The target was translation initiation factor eIF2B subunit alpha from Entelegynae, possibly a single domain of it.

Target sequence: MDNERAVEKFKNLLVDDPDLSPAVAALRVLMDFMNEDTSETIQGLEKSIKSLVEALNTVDFSVTSVKSACELFMRFITLASLDHSDIKECRRVLSLRAVKFLRRVSNARAKIAKIGEKFIFDDQVILIHSHSRVVYQTLVEAHASKKRFHVYITESAPDFSGKLMYEKLEKAGLSCTLILDAAVSYVF

Starting binder sequence: GRPFIILSPDDDADLEAALLEAEDDDDDSQEEELALEIAALMLFARTSGNPETRRLIRRYLRKAKRESKNPHLEKYFDAVERALDSR

Co-folded model of the target and the binder:
């Protein structure tokens, strides 16, 4: 798999699943790329992965978490090379670390939401800004726990990400009101 | 007026950064849980008008500070404290 196909796979993952963490998408692509890489030296592997990381960080969908995940993946290569001189063993150790970390990141949003619902009480009025996948899941968890609360959501012009959030929360059955960004100080 | 909570808008970036900072600890059960608790506390970093929520956040924060062995989490503890003190 070359860089061009890897970047296309990354873009397709994010387009196909709007709720997928960009960091998870990046890690999946990095792992697939590494597994198909034929480098015979650790330096060759590192060079190939570094080239892909640079390409991933220039894509329109790239965010800070993608950069952080890529830096961590590069650190996994460095740590494996310090512990093992054999490229086959380095690939094995890197793969094990990457799979473990991928699982941690993939499960994190749900775990954070479960903890976060503890901070939502009956009869609360909650103001949120824009769109957030973890906030969405936290509010849905609190709603599933039968807590009674109302959510105000700012529209967040000009990209209107708050309108998207409002529509998701309404569809999930939560009590919510969409408001203009300027209305926050006048409502409260 | 009514009790009111402001959740910090986020596209997971700060939460995932906190998890990345915790990755070096092989005791995944305890340090992972503390990182997840900090991430959850950051969702409520700017609360207003709800003393019960603020007390609970402070309780979790004190617990996390006592139990943490990871110095990389200190900046996140400080960020939560600053958010609790702001309006």
């Amino acid at each position: 798999m070359d860089n061009e196909r890897a970047v296309e796979k990354f873009k397709n993952l994010l387009v196909d699943d709007p709720d997928l963490s960009p960091a998870v998408a990046a890690l999946r692509v990095l792992m697939d790329f590494m597994n198909e890489d034929t480098s015979e030296t650790i330096q060759g592997l590192e060079k190939s992965i570094k080239s892909l990381v640079e390409a991933l960080n220039t894509v329109d969908f790239s965010v800070t978490s993608v950069k952080s995940a890529c830096e961590l993946f590069m650190r996994f290569i460095t740590l494996a090379s310090l512990d093992h001189s054999d490229i086959k063993e380095c690939r094995r150790v890197l793969s094990l670390r990457a799979v473990k970390f991928l699982r941690r990141v993939s499960n994190a949003r749900a775990k954070i939401a479960k903890i976060g619902e503890k901070f939502i009480f009956d009869d609360q009025v909650i103001l949120i800004h824009s769109h957030s996948r973890v906030v969405y899941q936290t509010l849905v968890e609190a709603h599933a726990s039968k807590k009674r609360f109302h959510v105000y959501i700012t529209e967040s012009a000009p990209d209107f990400s708050g309108k998207l959030m409002y529509e998701k929360l309404e569809k999930a059955g939560l009590s919510c009101t969409l408001i203009l960004d300027a209305a926050v100080s006048y409502v409260f | 007026g009514r009790p009111f909570i402001i959740l910090s808008p986020d596209d997971d970036a700060d939460l995932e950064a906190a998890l990345l900072e915790a990755e070096d600890d092989d005791d995944d059960s305890q340090e992972e849980e503390l990182a997840l608790e900090i991430a959850a506390l950051m969702l409520f970093a700017r609360t207003s008008g709800n003393p019960e929520t603020r007390r609970l956040i402070r309780r979790y924060l004190r617990k996390a500070k006592r139990e943490s062995k990871n110095p990389h989490l200190e900046k996140y503890f400080d960020a939560v404290e600053r958010a609790l003190d702001s309006r």

All structures and binding effects described here were computed and would need experimental confirmation.

## Candidate 1: Phe44Leu and Glu52Tyr

With Phe44Leu and Glu52Tyr, the binder's affinity was estimated to be far lower than that of its parent, the starting design. Phe44, on the binder's second helix, had rested against the target's Gly116, Phe119 and Ile120, while Glu52, on the third, only grazed the target's Phe121. The candidate could not be placed reliably on the target, so its new contacts were unknown. Neither swap was kept.

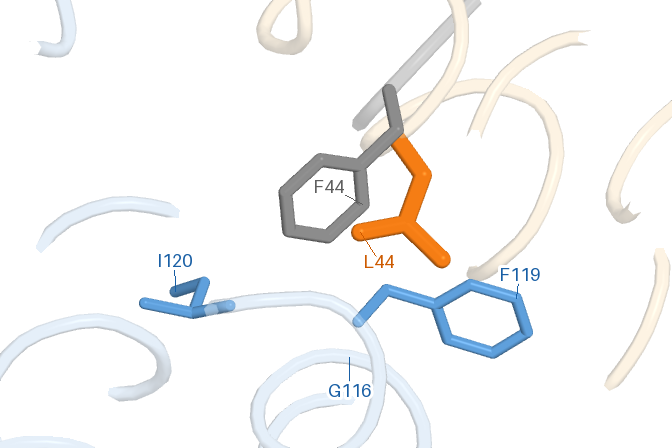
Phe44Leu near the target's Gly116, Phe119 and Ile120, with the old side chain gray, the new one orange and target residues blue. Here and below, any dashes link polar atoms that lie close in one sampled model; the discussion ignores those that don't recur across predictions.

## Candidate 2: Glu32Gln and Phe44Glu

If Glu32Gln and Phe44Glu were made, the binder was predicted to bind much worse. Glutamine removed the charge that had paired Glu32, on the second helix, with the target's Arg104 and Lys111, and glutamate put a charge where Phe44 had met a nonpolar surface. Either could have been costly, and no dependable complex emerged. Both were discarded.

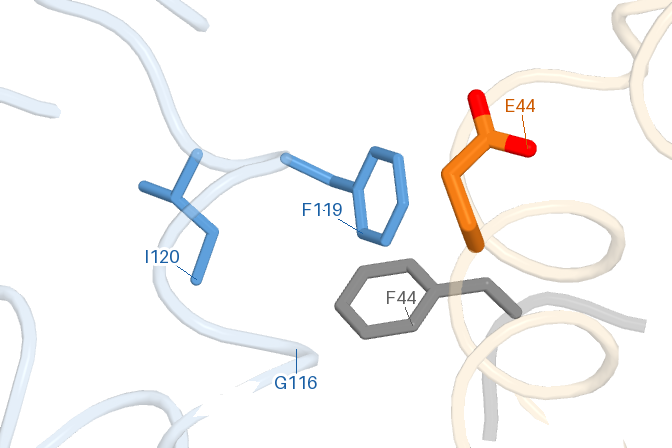
Phe44Glu beside the target's Gly116, Phe119 and Ile120.

## Candidate 3: Asp10Ser and Leu19Gln

When introduced together, Asp10Ser and Leu19Gln had essentially no effect on predicted binding. The binder's loop residue 10 lost a faint contact with the target's Ser132. In the first helix, Leu19 had touched the target's Ala108, whereas Gln19 lay against Ile112. The binder's Asp25 also gained a salt bridge to the target's Arg97. These positions appeared tolerant of polar replacements, but the parent stayed.

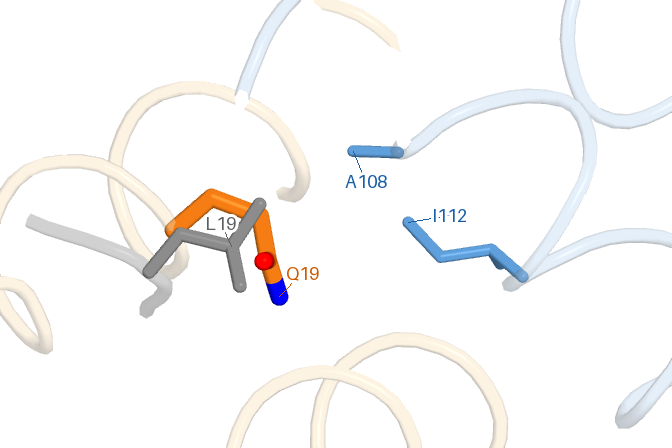
Leu19Gln with the target's Ala108 and Ile112.

## Candidate 4: Pro3Asp and Glu32Lys

The Pro3Asp, Glu32Lys variant's affinity was estimated to be lower than the parent's. Binder residue 3 only brushed the target's Val125, before and after. Lys32, however, gave up the salt bridges to the target's Arg104 and Lys111 and brought a positive charge close to Arg104. Repulsion was a plausible cause, although the swaps were not separated. Both were dropped.

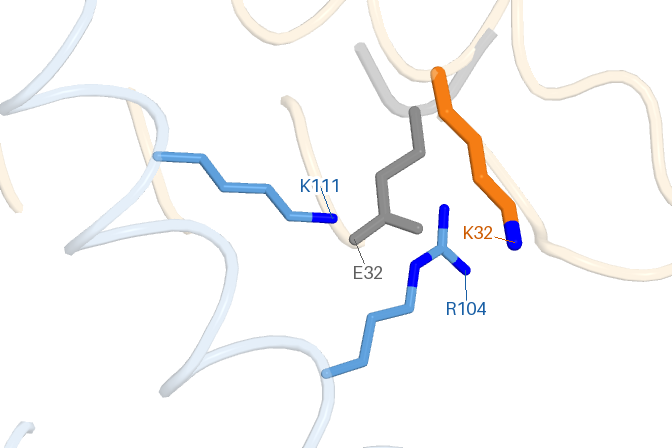
Glu32Lys facing the target's Arg104 and Lys111.

## Candidate 5: Phe44Leu

If Phe44Leu was made alone, the binder was expected to bind much worse, and the swap was rejected. Leucine preserved hydrophobicity, yet no credible binding arrangement was found. Glycine has no side chain, so the target's Gly116 probably left room beside Phe119 and Ile120 that a broad, flat ring filled better than a smaller, branched group. This swap could by itself have accounted for the first candidate's result.

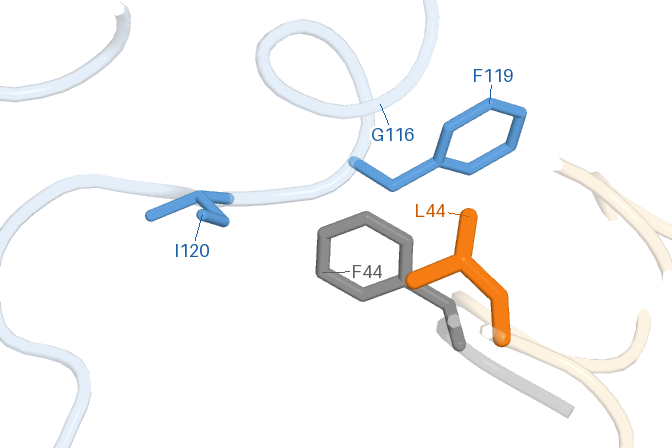
Phe44Leu at the target's Gly116, Phe119 and Ile120.

## Candidate 6: Asp12Ala and Phe44Met

Introducing Asp12Ala and Phe44Met impaired predicted binding. Asp12, in a binder loop, had made only glancing contact with the target's Arg133 and Val134. Flexible methionine might have been a poor substitute for the rigid ring of Phe44, but the placement of the binder was uncertain and the loss of the acid could also have mattered. The parent was retained.

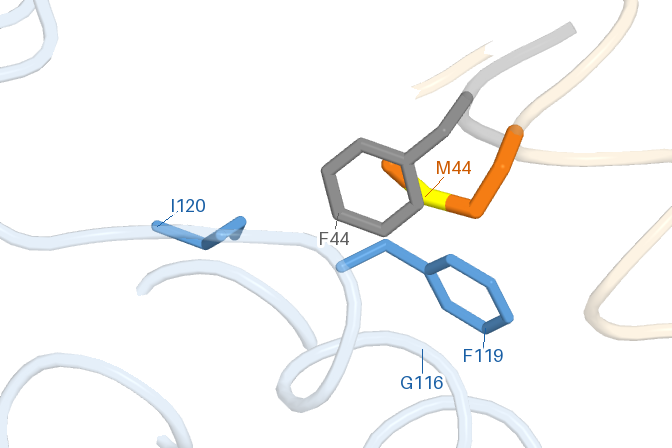
Phe44Met next to the target's Gly116, Phe119 and Ile120.

## Candidate 7: Leu7Ile and Asn50Asp

The affinity of the Leu7Ile, Asn50Asp variant was estimated to be higher than the parent's. On the binder's strand, Ile7 kept the backbone hydrogen bond to the target's Leu127 and the contacts with Ile126 and Val135, though not with Ile128. The binder's Pro9 also lost touch with the target's His129. Loop residue Asn50 had merely skimmed the target's Phe121 and Gln124, whereas Asp50 hydrogen-bonded to Gln124.

That bond, isoleucine's preference for strands, or both may have helped. This candidate became the parent.

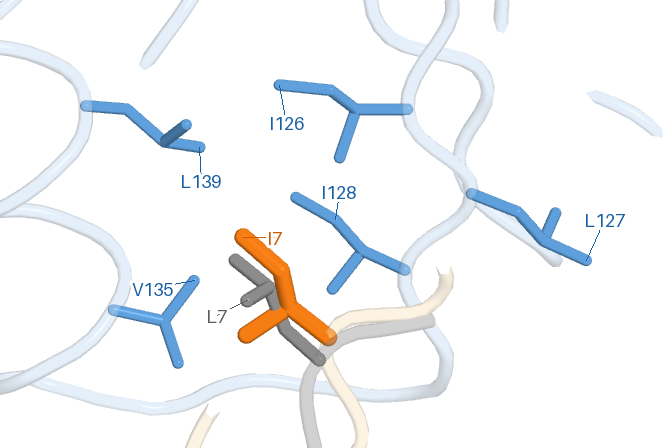
Leu7Ile among the target's Ile126, Leu127, Ile128, Val135 and Leu139.

## Candidate 8: Glu32Ala

If Glu32Ala was made, the binder was predicted to bind worse. Glu32 had lain against the target's Arg104 and formed a salt bridge with it, while the short, neutral alanine scarcely reached it. This isolated swap supported a preference for an acid here, consistent with the earlier candidates carrying glutamine or lysine. Glu32 stayed.

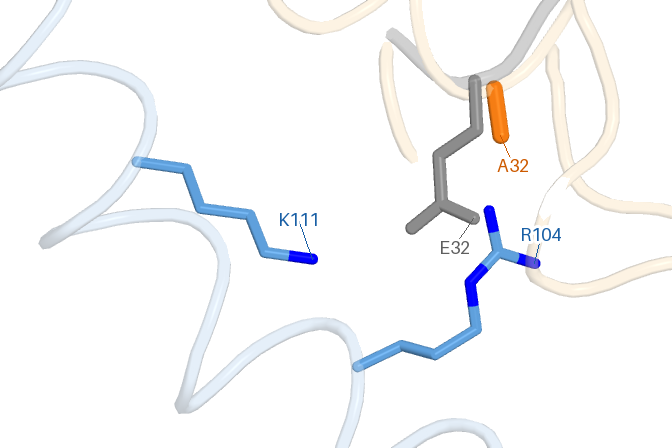
Glu32Ala opposite the target's Arg104 and Lys111.

## Candidate 9: Phe4Leu and Leu56Ile

Together, Phe4Leu and Leu56Ile severely impaired predicted binding. Phe4, on the binder's strand, had covered the target's Val125, Leu127 and Phe188, and Leu56, on the third helix, had leaned on the target's Phe119. One swap shrank a side chain, and the other moved a branch next to the backbone, which helices accommodate less readily. Without a trustworthy complex, their effects could not be distinguished. Neither was adopted.

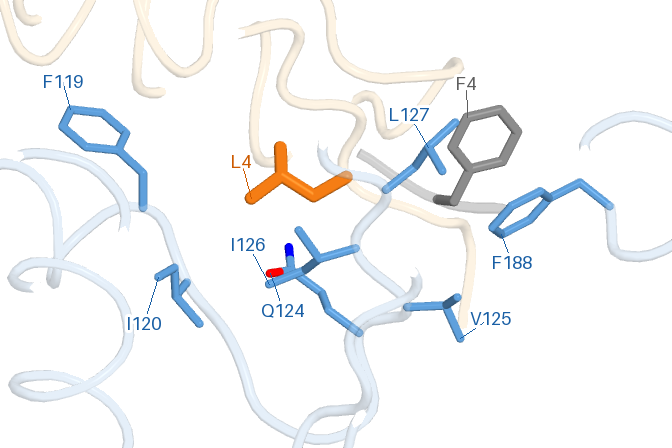
Phe4Leu, with the variant laid onto the earlier design's pose, near the target's Phe119, Ile120, Gln124 to Leu127 and Phe188.

## Candidate 10: Asp14Arg

The Asp14Arg variant's affinity was estimated to be far below the parent's. Asp14, in the binder's first helix, had hydrogen-bonded to the target's Thr64. Arginine is longer, oppositely charged and a hydrogen-bond donor, so it was unlikely to reproduce that interaction. The candidate had no well-defined position on the target, and the known contact hardly explained so large a change. Asp14 was kept.

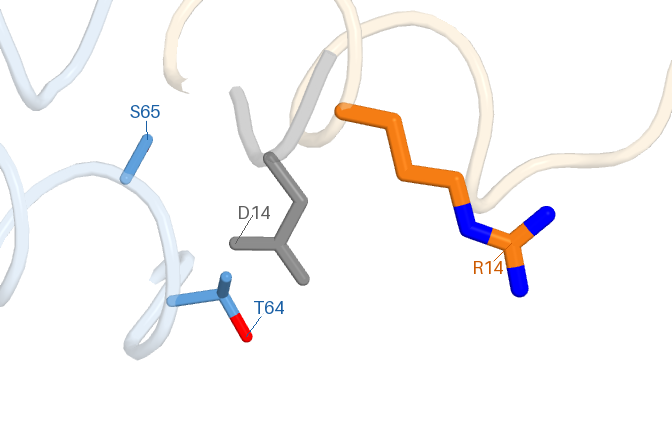
Asp14Arg near the target's Thr64 and Ser65.

## Candidate 11: Arg2Gln and Asp25Gln

With Arg2Gln and Asp25Gln, the binder was expected to bind much worse. Both sat in binder loops. Arg2 had no persistent partner, and Gln2 only just reached the target's Asp123. Gln25 lost the salt bridge that Asp25 had made with the target's Arg97, and the binder's Glu52 lost contact with the target's Phe121. Weaker charge pairing may have contributed, though these changes seemed small for the outcome. The parent stayed.

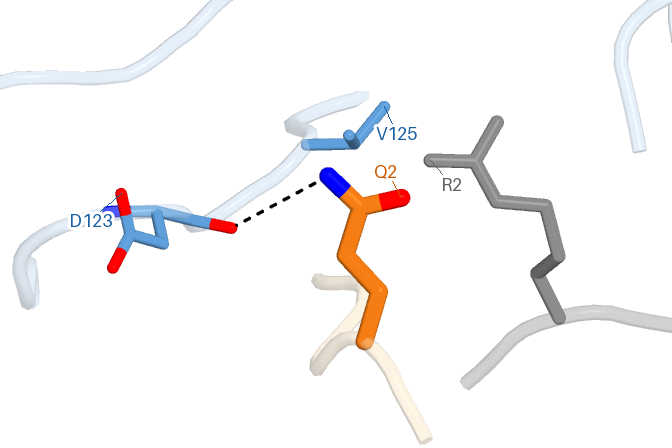
Arg2Gln, with the old binder laid onto the new pose, near the target's Asp123 and Val125.

## Candidate 12: Leu41Gln and Ile57Leu

When introduced into the parent, Leu41Gln and Ile57Leu greatly impaired predicted binding. Leu41 and Ile57 had approached the target's Phe119 from the binder's second and third helices. Making one polar and reshaping the other may have disrupted the nonpolar cradle around that ring, but no reliable complex was available to show it. Both swaps were set aside.

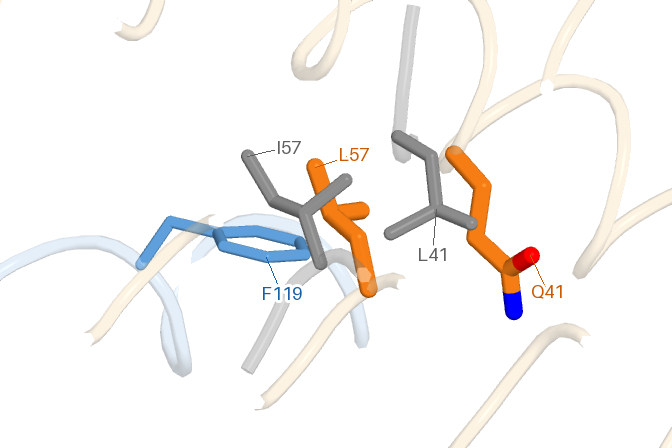
Leu41Gln and Ile57Leu around the target's Phe119.

## Candidate 13: Pro9Gly

The Pro9Gly variant's affinity was estimated to exceed the parent's. Pro9, in the loop after the binder's strand, had pressed against the target's Val135, whereas Gly9 only lightly touched it and Ser132. Nearby, the binder's Ile7 gained contact with the target's Ile120, and its Asp11 hydrogen-bonded to the backbone of the target's Arg133.

Replacing a rigid ring with glycine probably let the neighboring residues settle more favorably, enough to offset the loss of the salt bridge from binder Glu32 to target Arg104. This candidate became the parent.

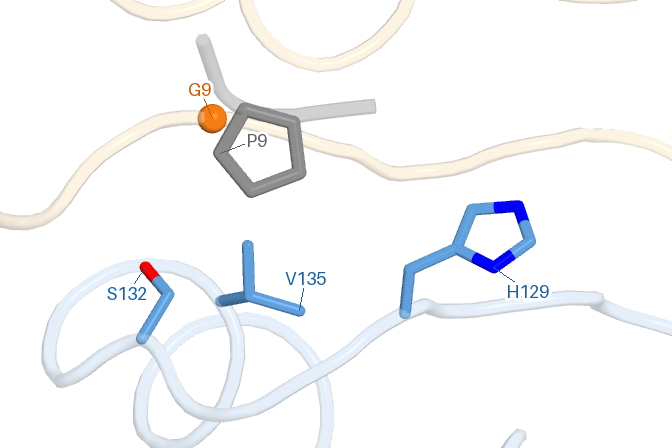
Pro9Gly beside the target's His129, Ser132 and Val135.

## Candidate 14: Asp12Glu and Phe44Met

If Asp12Glu and Phe44Met were made, the binder was predicted to bind much worse. The longer Glu12 kept a salt bridge to the target's Arg109, added one to Arg133 and touched Val134. Met44 still met the target's Gly116 and Phe119 but missed Ile120, as did the binder's Ile7. The binder's Asp11 lost its hydrogen bond and salt bridge to Arg133.

Elsewhere, binder Glu32 regained target Arg104 and binder Thr53 reached target Phe119. Poorer packing and the displacement of Asp11 may have outweighed these gains. Neither swap was retained.

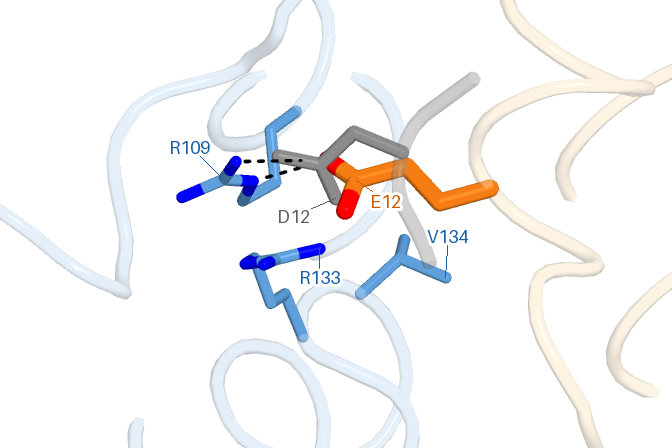
Asp12Glu with the target's Arg109, Arg133 and Val134.

## Candidate 15: Asp11Asn and Ala39Pro

Introducing Asp11Asn and Ala39Pro sharply impaired predicted binding. Neutral Asn11 lost Asp11's hold on the target's Arg133 and only skirted Ser132, Val134 and Val135, although the binder's Asp12 took over the bonds to Arg133. Pro39 touched the target's Ile112 as alanine had, but proline lacks a backbone amide hydrogen and may have strained the second helix. Binder Leu20 also gained contact with target Leu72, while binder Asp25 lost target Arg97. The cause remained unresolved, and the parent stayed.

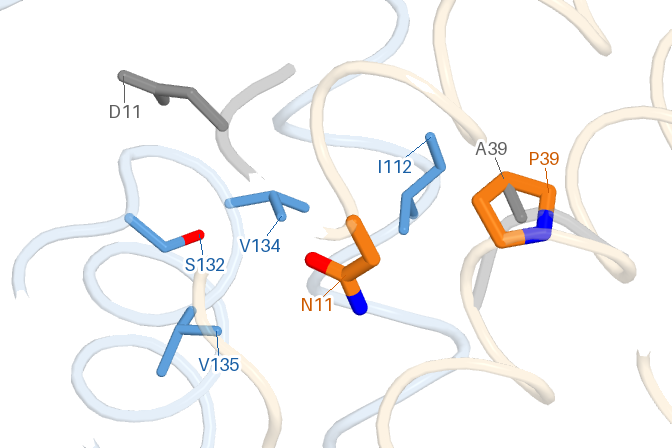
Asp11Asn and Ala39Pro, with the old binder laid onto the new pose, near the target's Ile112, Ser132, Val134 and Val135.

## Candidate 16: Ile6Phe and Leu56Ala

The Ile6Phe, Leu56Ala variant's affinity was estimated to be far lower than the parent's. Ile6, on the binder's strand, had lain against the target's Leu127, and Leu56 against its Phe119. Phenylalanine might have crowded the first site, or alanine left a gap at the second, but the modelled complex was too uncertain to tell. Both were rejected.

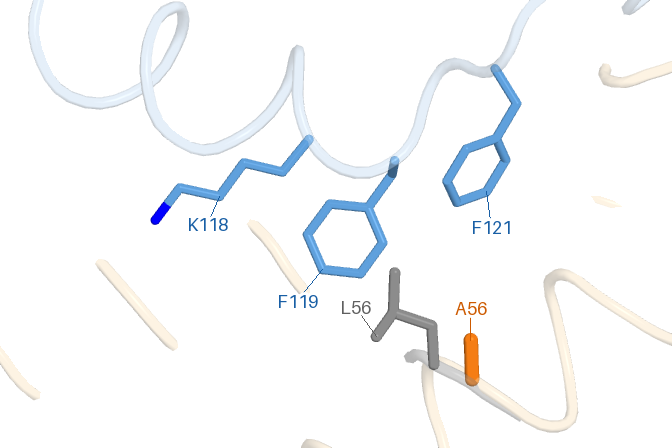
Leu56Ala, with the variant laid onto the earlier design's pose, near the target's Lys118, Phe119 and Phe121.

## Candidate 17: Pro3Asn and Glu52Arg

If Pro3Asn and Glu52Arg were made, the binder was expected to bind better. Pro3 had hardly touched the target's Val125. Asn3 made a backbone hydrogen bond with it, lay against Asp123 and Gln124, and hydrogen-bonded to the Asp123 backbone. Glu52 had lacked a stable partner, whereas Arg52 stretched along the target's Phe121, hydrogen-bonded to the Asp122 backbone and formed a salt bridge with Asp123.

The binder's Asp50, Thr53 and Leu56 gained contacts with the target's Gln124, Phe119 backbone and Lys118, respectively, while binder Asp27 lost its salt bridge to target Lys100. Both new residues seemed suited to this acidic target loop, unlike the aspartate tried earlier at position 3, though neither could be credited alone. This candidate became the parent.

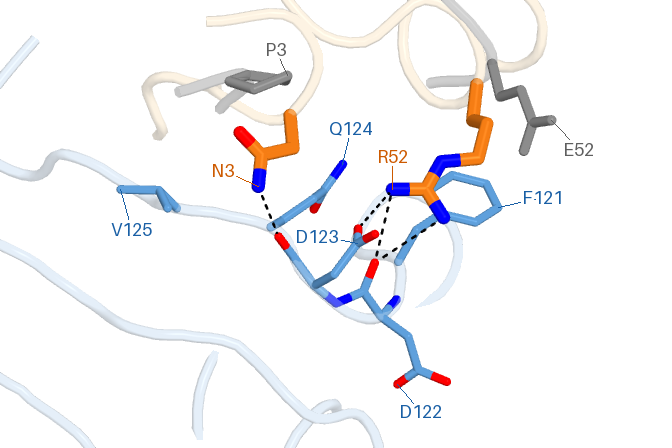
Pro3Asn and Glu52Arg, with the old binder laid onto the new pose, along the target's Phe121, Asp122, Asp123, Gln124 and Val125.

## Candidate 18: Phe4Leu

When introduced alone, Phe4Leu left predicted binding about the same. Phe4 had contacted the target's Leu127 and Phe188, while Leu4 contacted Val125 and Phe188, and the binder's Asn3 no longer rested against the target's Asp123. An aromatic ring thus seemed dispensable here. This cast suspicion on Leu56Ile in candidate 9, although that candidate had a different parent. Phe4 was kept.

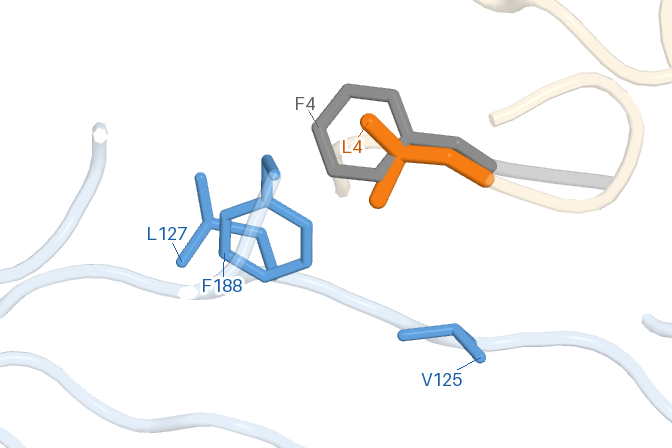
Phe4Leu against the target's Val125, Leu127 and Phe188.

## The resulting design

Candidate 17 was the best design overall, carrying Pro3Asn, Leu7Ile, Pro9Gly, Asn50Asp and Glu52Arg. It was predicted to bind far better than the starting design, with a confidently modelled interface.

Final binder sequence: GRNFIIISGDDDADLEAALLEAEDDDDDSQEEELALEIAALMLFARTSGDPRTRRLIRRYLRKAKRESKNPHLEKYFDAVERALDSR

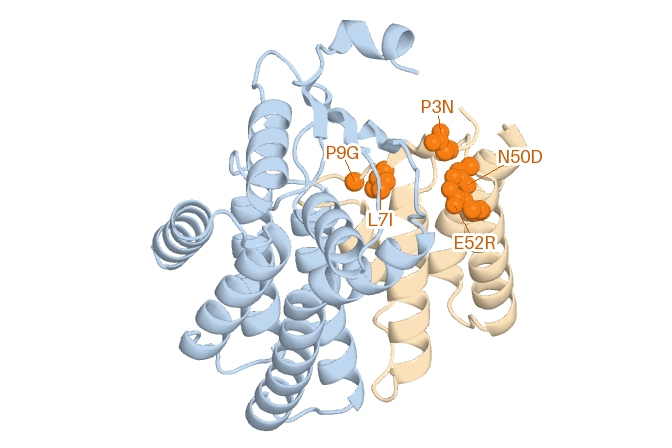
The whole final complex, with the target pale blue, the binder pale orange and the side chains that differ from the start shown as orange spheres.

The predictions favored a binder strand paired through its backbone with the target's Val125 and Leu127, bearing nonpolar side chains at positions 4 to 7. Beside it, the binder's Leu36, Ala39 and Ala40 covered the target's helix around Ile112 and Ile115, while Leu41, Phe44, Leu56, Ile57 and Tyr60 surrounded the target's Phe119. Phenylalanine was preferred at position 44, where every candidate with a replacement fared worse, whereas position 4 tolerated leucine.

Around this core, the predictions favored glutamate at binder position 32 facing the target's Arg104 and Lys111, aspartate at 14, and flexible glycine at 9, with Asp11 reaching the target's Arg133. Asn3, Asp50 and Arg52, each introduced alongside another swap, supplied polar partners for the target's loop from Asp122 to Gln124. The predictions argued against removing the ring at position 44, neutralizing or reversing the charge at 32, or placing arginine at 14. Less certainly, since the swaps came in pairs, they also discouraged disturbing the nonpolar residues around the target's Phe119, removing the acids at binder positions 11 and 25, or putting proline in the second helix.